The target is a galectin from Acanthomorphata: MKVKDMTFKEGQEFKVRIKPDGDCNSFAINIGHDSENIAMHFNPRFDSNAIVCNHLSGGSWGDEQREGFLPFTRGEECKFYINFNNEQFYIKLPDGSMMNFPNRLGDVKYKYFDVSGDARIVGIKIK

The starting antibody Fv, numbered sequentially along each chain: VH: QVQLQESGPGLVKPSQTLSLTCSFSGFSISGRGIAGGWIRQPSGKGLEWLAYIRSSGKKRYNPSLKSRLTISKDTSKNQVSLKITSVTAADTAVYFCARIVMGTLQYWGQGTLVTVSS VL: DIQMTQSTSSLSASVGDRVTITCRASQRIGFVAAWYQQKPGKAVKLLIYYADILQSGVPSRFSGSGSGTDYTLTISSLQQEDFATYFCQQSLKLPRTFGQGTKLEIK

Computed backbone of the complex, before any changes:
């Protein structure tokens, strides 16, 4: 799923409501400039019980950041929130815990969003 | 048990350099996502953020004071230090260090009073 | 700089009261807001982070709410040990900035 004509600016809150499939292996949220320039690839993985984050610059992946926790449940609708500035993405996870990921592209405005993998988007809101 | 302890001179003369050290115990300042930072509070006044240094070595300063501030760390001693040059009476305050995780001042020291006076 | 405004500098209340302290950011900061408790001669304590998440070890009578620019700290039933000064803080942009503080006093 790709979302067009939306702009995510620093200080705004990106709310995601999502339902992982009952047999979900993983899903990903991408925020960036286009399909080859992604500031944050946010990738919960049920098959490895981890959250993997990275960036994509000119089609090339950077260094992975792995978290050894996965506060998502297959088949259950949940919500999480993303905020950012020019240095960091801040993520409020479904269980109320927090994590961050560096904003390696360093921009304060992103227009490209996509969602992939074994999950259904229930809703997206920028406020 | 996480503990932070500030160490400072108590009294500093105008125009001199104020040096502060924070000793951390119960965790390593080299830990991922951890930063050490400094906040001050003049008597009866609000809190003013001064600087932080991340485990990576990346430093950030309050822009209004940047020309006078130097933050550093010594990972072997588990310490973070702050220097403020050319002090005046306006630098009289209680100085706090803090452990910073994800932009939040998670744990603070008790503070140390520094008075700038001739 | 993002200004954090606590419009009330002091409040008087009694043990058992419900108390609400408010804070407003001069621009949108989303959820990256925190609340701290300060008592004289003691280390400052983090109470609430990310607007509404309770720090480990903080009593459940404390809660936070807010998003965008307006934030609230609530103490549902005031205890003797809760008389202190409370500060909000934003972590979106440098410099990190604090509210002026709200001193909670015995009525």
């Amino acid at each position: 799923m790709k979302v067009k004509d939306m702009t995510f600016k620093e200080g705004q809150e990106f709310k995601v409501r999502i339902k992982p499939d009952g047999d979900c292996n993983s899903f990903a949220i991408n925020i960036g400039h286009d399909s080859e320039n992604i500031a944050m690839h946010f990738n919960p993985r049920f098959d490895s019980n981890a959250i993997v984050c990275n960036h994509l610059s000119g089609g090339s992946w950077g260094d992975e950041q792995r978290e050894g926790f996965l506060p998502f449940t297959r088949g259950e609708e949940c919500k999480f929130y993303i905020n950012f500035n020019n240095e960091q993405f801040y993520i409020k996870l479904p269980d109320g815990s927090m994590m961050n990921f560096p904003n390696r592209l360093g921009d304060v405005k992103y227009k490209y969003f996509d969602v992939s993998g074994d999950a259904r988007i229930v809703g997206i809101k920028i406020k | 048990q996480v503990q932070l302890q500030e160490s400072g001179p108590g009294l500093v003369k105008p125009s001199q350099t104020l040096s502060l050290t924070c000793s951390f115990s119960g965790f390593s300042i080299s830990g991922r996502g951890i930063a050490g930072g400094w906040i001050r509070q003049p008597s009866g006044k609000g809190l003013e953020w001064l600087a932080y240094i991340r485990s990576s070595g990346k430093k950030r300063y309050n822009p209004s004071l940047k020309s006078r501030l130097t933050i550093s760390k010594d990972t072997s001693k588990n310490q973070v230090s702050l220097k403020i040059t050319s002090v005046t009476a306006a630098d009289t305050a209680v100085y706090f260090c803090a452990r910073i995780v994800m932009g939040t001042l998670q744990y603070w020291g008790q503070g140390t009073l520094v008075t700038v006076s001739s | 700089d993002i200004q954090m405004t606590q419009s009330t500098s002091s409040l008087s209340a009694s043990v058992g009261d419900r108390v609400t302290i408010t804070c407003r950011a001069s621009q949108r900061i989303g959820f990256v807001a925190a609340w701290y408790q300060q008592k004289p001669g003691k280390a400052v304590k983090l109470l609430i982070y990310y607007a509404d998440i309770l720090q480990s070890g903080v009593p459940s009578r404390f809660s936070g709410s807010g998003s965008g620019t307006d934030y609230t700290l609530t103490i549902s039933s005031l205890q003797q040990e809760d008389f202190a000064t409370y500060f909000c803080q934003q972590s979106l942009k440098l410099p990190r900035t604090f509210g002026q503080g709200t001193k909670l006093e015995i009525k």

All structures and binding outcomes here are computational predictions, and none comes from an assay.

## Mutant 1

Light-chain V32 rests against target Y90, and light-chain Y49 against target M98. Is the mutant with V32Y and Y49R a stronger binder?

Prediction: No, it is expected to be far weaker. No reliable bound structure emerges. Crowding at position 32 or a charge beside nonpolar M98 could be responsible, but the two cannot be separated.

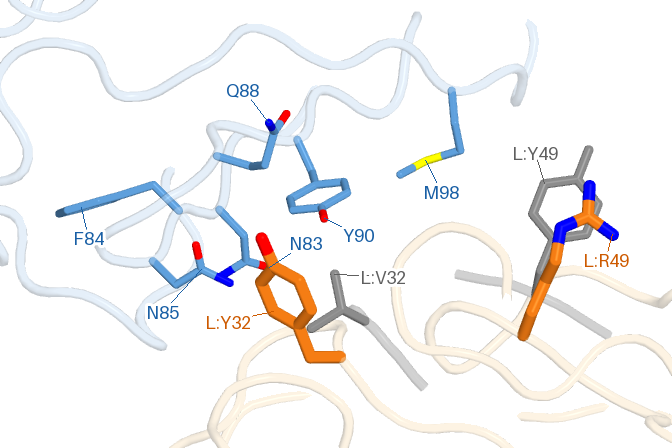
Light-chain V32Y and Y49R near target Y90 and M98, with old side chains gray, new ones orange and target residues blue. Throughout, dashed lines are the polar contacts of just the one model drawn; the text counts only contacts that most of the models share.

## Mutant 2

Heavy-chain M102 lies against target M98, M99 and N100, while light-chain L92 touches target G11 and N85. With M102K and L92N, which way would binding move?

Prediction: Sharply downward, most likely. The binder cannot be placed with confidence. Both replacements make a nonpolar contact residue polar, and either could be costly.

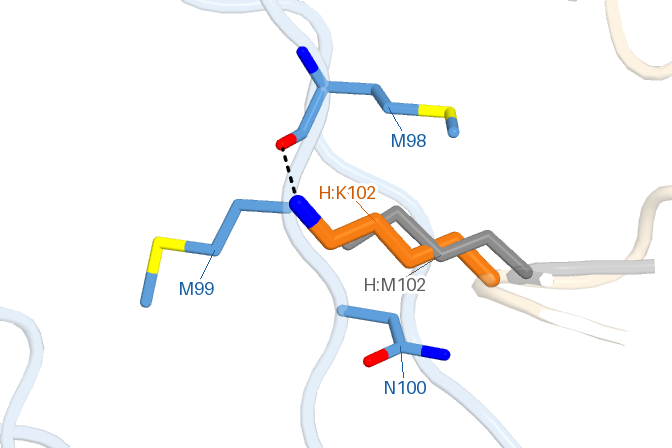
Heavy-chain M102K beside target M98, M99 and N100.

## Mutant 3

Light-chain F31, in CDR-L1, nestles among target E13, Y81, I82, N83, Y90 and K92. Does F31G weaken the binder?

Prediction: Yes, computed binding is far weaker. The docking becomes uncertain, probably because glycine leaves the ring's space empty.

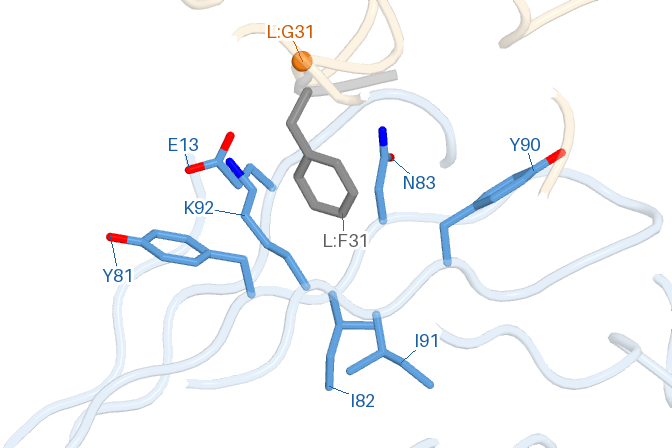
Light-chain F31G, laid onto the earlier pose, among target Y81, N83, Y90 and K92.

## Mutant 4

Light-chain D52, in CDR-L2, forms a salt bridge with target K92. Does the D52N mutant gain or lose affinity?

Prediction: It loses predicted affinity. Asparagine hydrogen-bonds to K92, while light-chain Y49 and Y50 lose their packing against target M98 and K92, respectively. Since the side chain's size hardly changes, the charge probably matters.

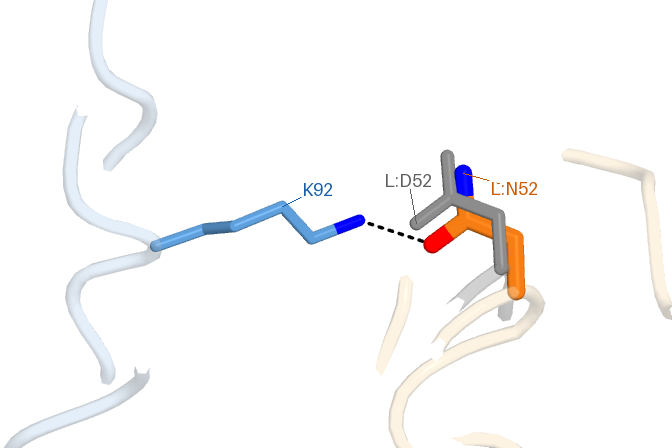
Light-chain D52N beside target K92.

## Mutant 5

Light-chain I53, also in CDR-L2, leans on target K92 and G96. Does the binder do better with I53N?

Prediction: No, modelled binding is worse. Asparagine makes a hydrogen bond to the G96 backbone, which apparently does not repay the lost nonpolar packing.

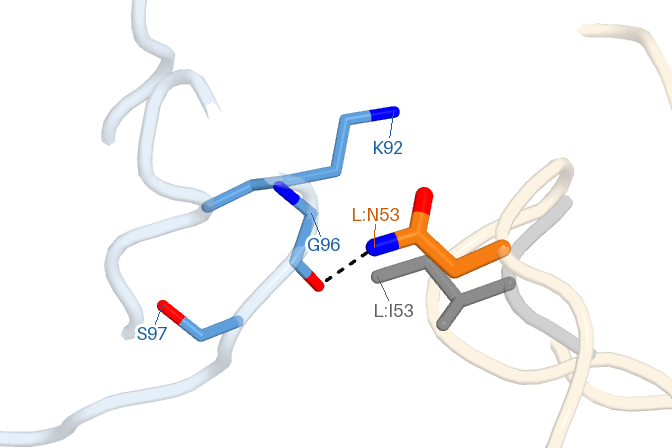
Light-chain I53N near target K92, G96 and S97.

## Mutant 6

Heavy-chain G31, in CDR-H1, has no lasting target contact, and heavy-chain R54, in CDR-H2, only grazes target Q88. Is the mutant with G31T and R54K a stronger binder?

Prediction: Yes, it is predicted to be stronger, and both replacements carry forward. Neither position changes its contacts, although heavy-chain V101 now meets target M98. An indirect loop adjustment is possible, and neither replacement can be credited alone.

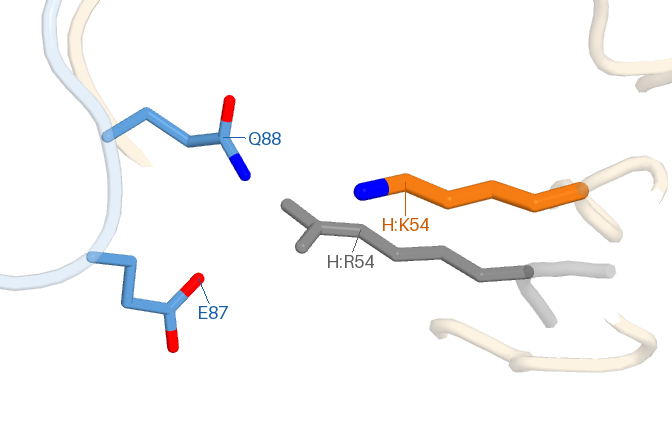
Heavy-chain R54K near target E87 and Q88.

## Mutant 7

Light-chain G30, in CDR-L1, shares a backbone-to-backbone hydrogen bond with target G11. If the best design so far acquires G30E, which way would binding move?

Prediction: Steeply downward, most likely. No dependable complex is found. This close approach may leave no room for a side chain, and target E13 could repel the added acid.

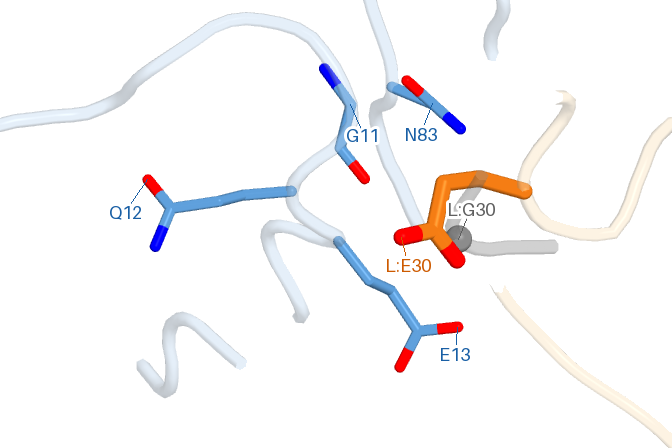
Light-chain G30E near target G11, Q12, E13 and N83.

## Mutant 8

Heavy-chain G103, in CDR-H3, makes no consistent contact with the target. Does G103D weaken the binder?

Prediction: No, computed binding is stronger, and G103D is kept. Aspartate presses against target Y90 and hydrogen-bonds to it, which plausibly explains the gain. Light-chain V32, Y50 and I53 add contacts with target N83, Y90 and M98, respectively. Some others disappear, including that of heavy-chain V101 with M98.

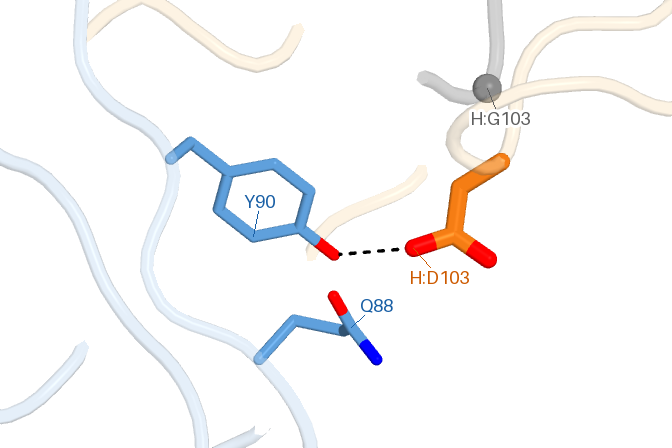
Heavy-chain G103D beside target Q88 and Y90.

## Mutant 9

Light-chain K93, in CDR-L3, lies along target E10 and forms a salt bridge with it. Does K93E gain or lose affinity relative to the best design so far?

Prediction: It loses modelled affinity. Glutamate sits close to E10, so an attraction presumably becomes a repulsion.

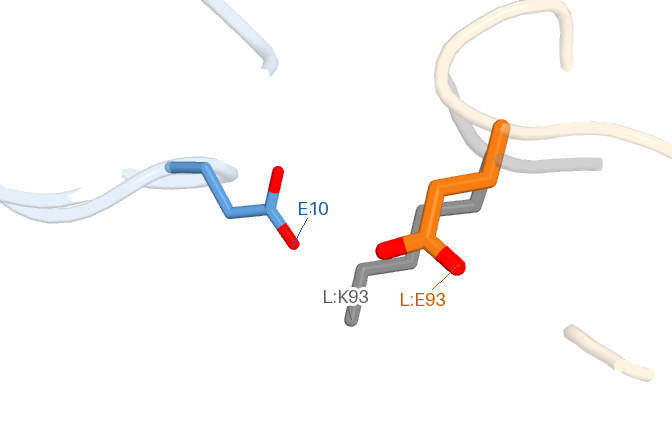
Light-chain K93E beside target E10.

## Mutant 10

Light-chain R28 brushes target G11, Q12 and K127, while light-chain F31 fills the site around target Y81 and Y90. Does the binder do better with R28I and F31N?

Prediction: No, predicted binding is far worse. I28 touches G11, and N31 hydrogen-bonds to target E13, but the ring's packing is gone. Among other shifts, light-chain Y50 loses its backbone hydrogen bond to target K92. Given F31G, the missing ring is the likelier cause, though R28I may contribute.

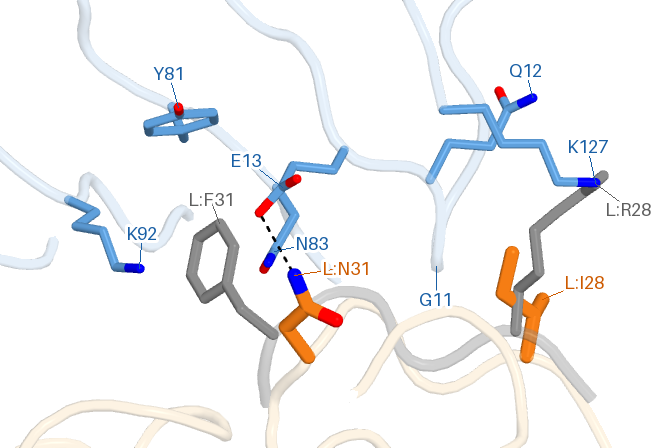
Light-chain R28I and F31N near target G11, E13, Y81 and K127.

## Mutant 11

The best design so far now includes heavy-chain D103, and light-chain G30 still bonds to the backbone of target G11. Is the G30E mutant stronger in this setting?

Prediction: No, it is again expected to be far weaker. Its placement remains uncertain, suggesting that the added contacts elsewhere cannot offset glutamate here.

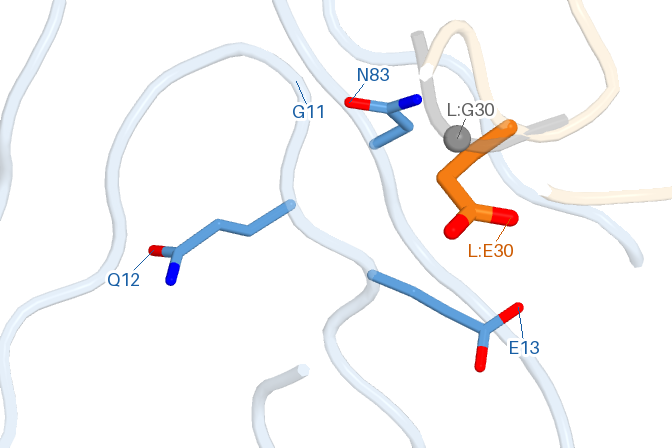
Light-chain G30E beside target G11, Q12, E13 and N83.

## Mutant 12

Light-chain R96, in CDR-L3, has no persistent target contact. With R96W, which way would binding move?

Prediction: Upward, most likely, and R96W carries forward. Tryptophan has no persistent target contact either, and light-chain K93 loses its packing against target E10 while keeping the salt bridge. The contacts do not explain the gain.

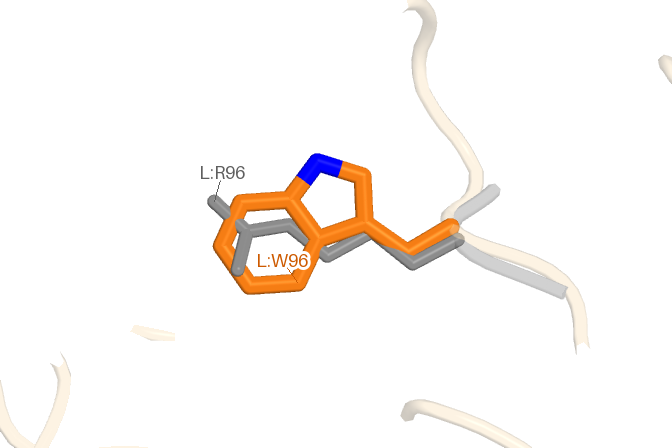
Light-chain R96W, with no target residue close enough to draw.

## Mutant 13

Heavy-chain D103 touches and hydrogen-bonds to target Y90. Does D103R weaken the binder?

Prediction: Yes, modelled binding is far weaker. No trustworthy bound arrangement appears. A site that accepts glycine and favors aspartate may be too tight for arginine, or unsuited to its positive charge.

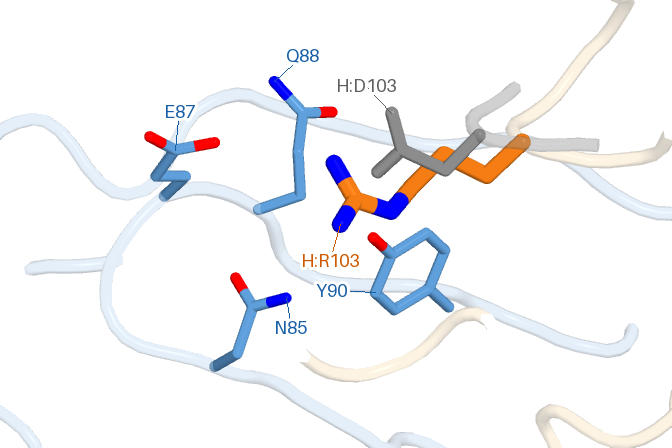
Heavy-chain D103R near target N85, E87, Q88 and Y90.

## Mutant 14

Heavy-chain M102, in CDR-H3, covers target M98, M99 and N100. Does the M102L mutant gain or lose affinity?

Prediction: Neither; computed affinity is about the same, and methionine stays. Leucine touches the same residues, suggesting that a similarly sized nonpolar side chain is enough.

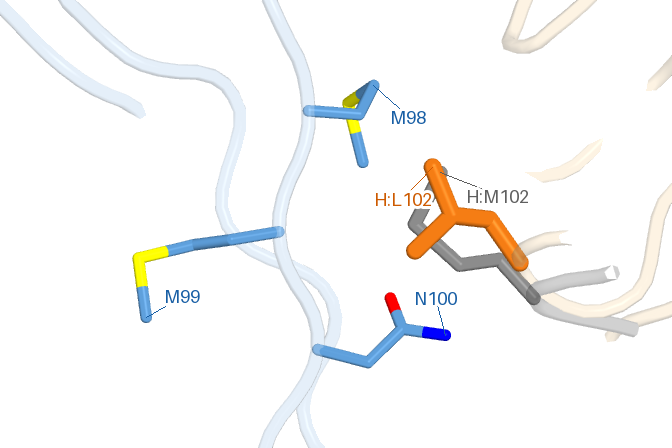
Heavy-chain M102L beside target M98, M99 and N100.

## Mutant 15

Light-chain Y50, in CDR-L2, sits against target Y90 and M98 and makes a backbone hydrogen bond to target K92. Does the binder do better with Y50R?

Prediction: No, predicted binding is far worse. Arginine keeps those contacts and adds a hydrogen bond to target N100, while light-chain K93 regains its packing against target E10. These contacts do not account for the loss, though a partly buried positive charge near K92 may be costly.

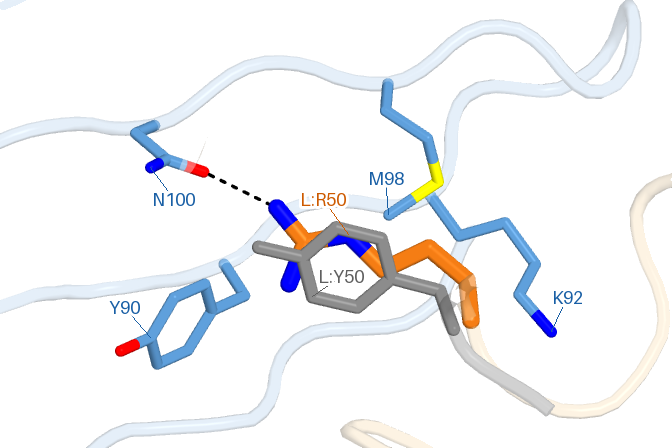
Light-chain Y50R among target Y90, K92, M98 and N100.

## What this target wants

The best design overall is mutant 12, carrying heavy-chain G31T, R54K and G103D and light-chain R96W. It is predicted to bind far better than the starting design, with a confidently modelled interface.

Its sequence: VH: QVQLQESGPGLVKPSQTLSLTCSFSGFSISTRGIAGGWIRQPSGKGLEWLAYIKSSGKKRYNPSLKSRLTISKDTSKNQVSLKITSVTAADTAVYFCARIVMDTLQYWGQGTLVTVSS VL: DIQMTQSTSSLSASVGDRVTITCRASQRIGFVAAWYQQKPGKAVKLLIYYADILQSGVPSRFSGSGSGTDYTLTISSLQQEDFATYFCQQSLKLPWTFGQGTKLEIK

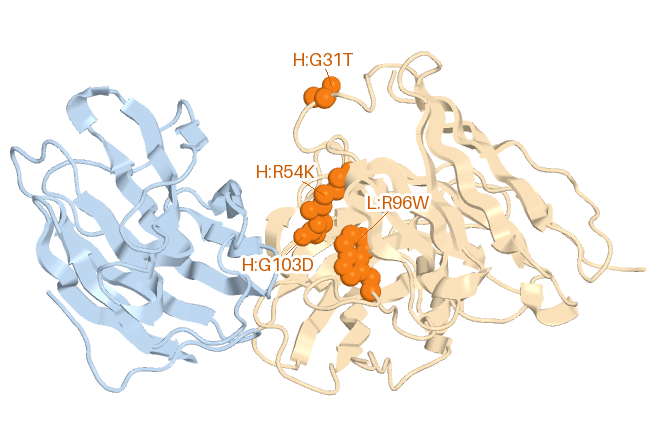
The whole final complex, with the target pale blue, the binder pale orange and side chains that differ from the start as orange spheres.

The predictions favor aromatic and nonpolar cover over the target's strands. That means a ring at light-chain 31 among target Y81, N83 and Y90, tyrosine at light-chain 50 against target Y90 and M98, and isoleucine at light-chain 53. Methionine or leucine at heavy-chain 102 suits target M98 to N100.

Around this core, they favor matched polar partners: aspartate at heavy-chain 103 for target Y90, aspartate at light-chain 52 for target K92, and lysine at light-chain 93 for target E10. Glycine at light-chain 30 suits the close approach to target G11. Light-chain W96 and the heavy-chain pair T31 and K54 are also favored, for unclear reasons. Light-chain V32 and L92 contact the target but are never varied alone, and heavy-chain Y52, K58 and R60, which engage target E87, are untested.

The predictions argue against removing the ring at light-chain 31, placing glutamate at light-chain 30 or 93, using asparagine at light-chain 52 or 53, and putting arginine at light-chain 50 or heavy-chain 103. In these models, a new hydrogen bond is a poor trade for established packing or a salt bridge.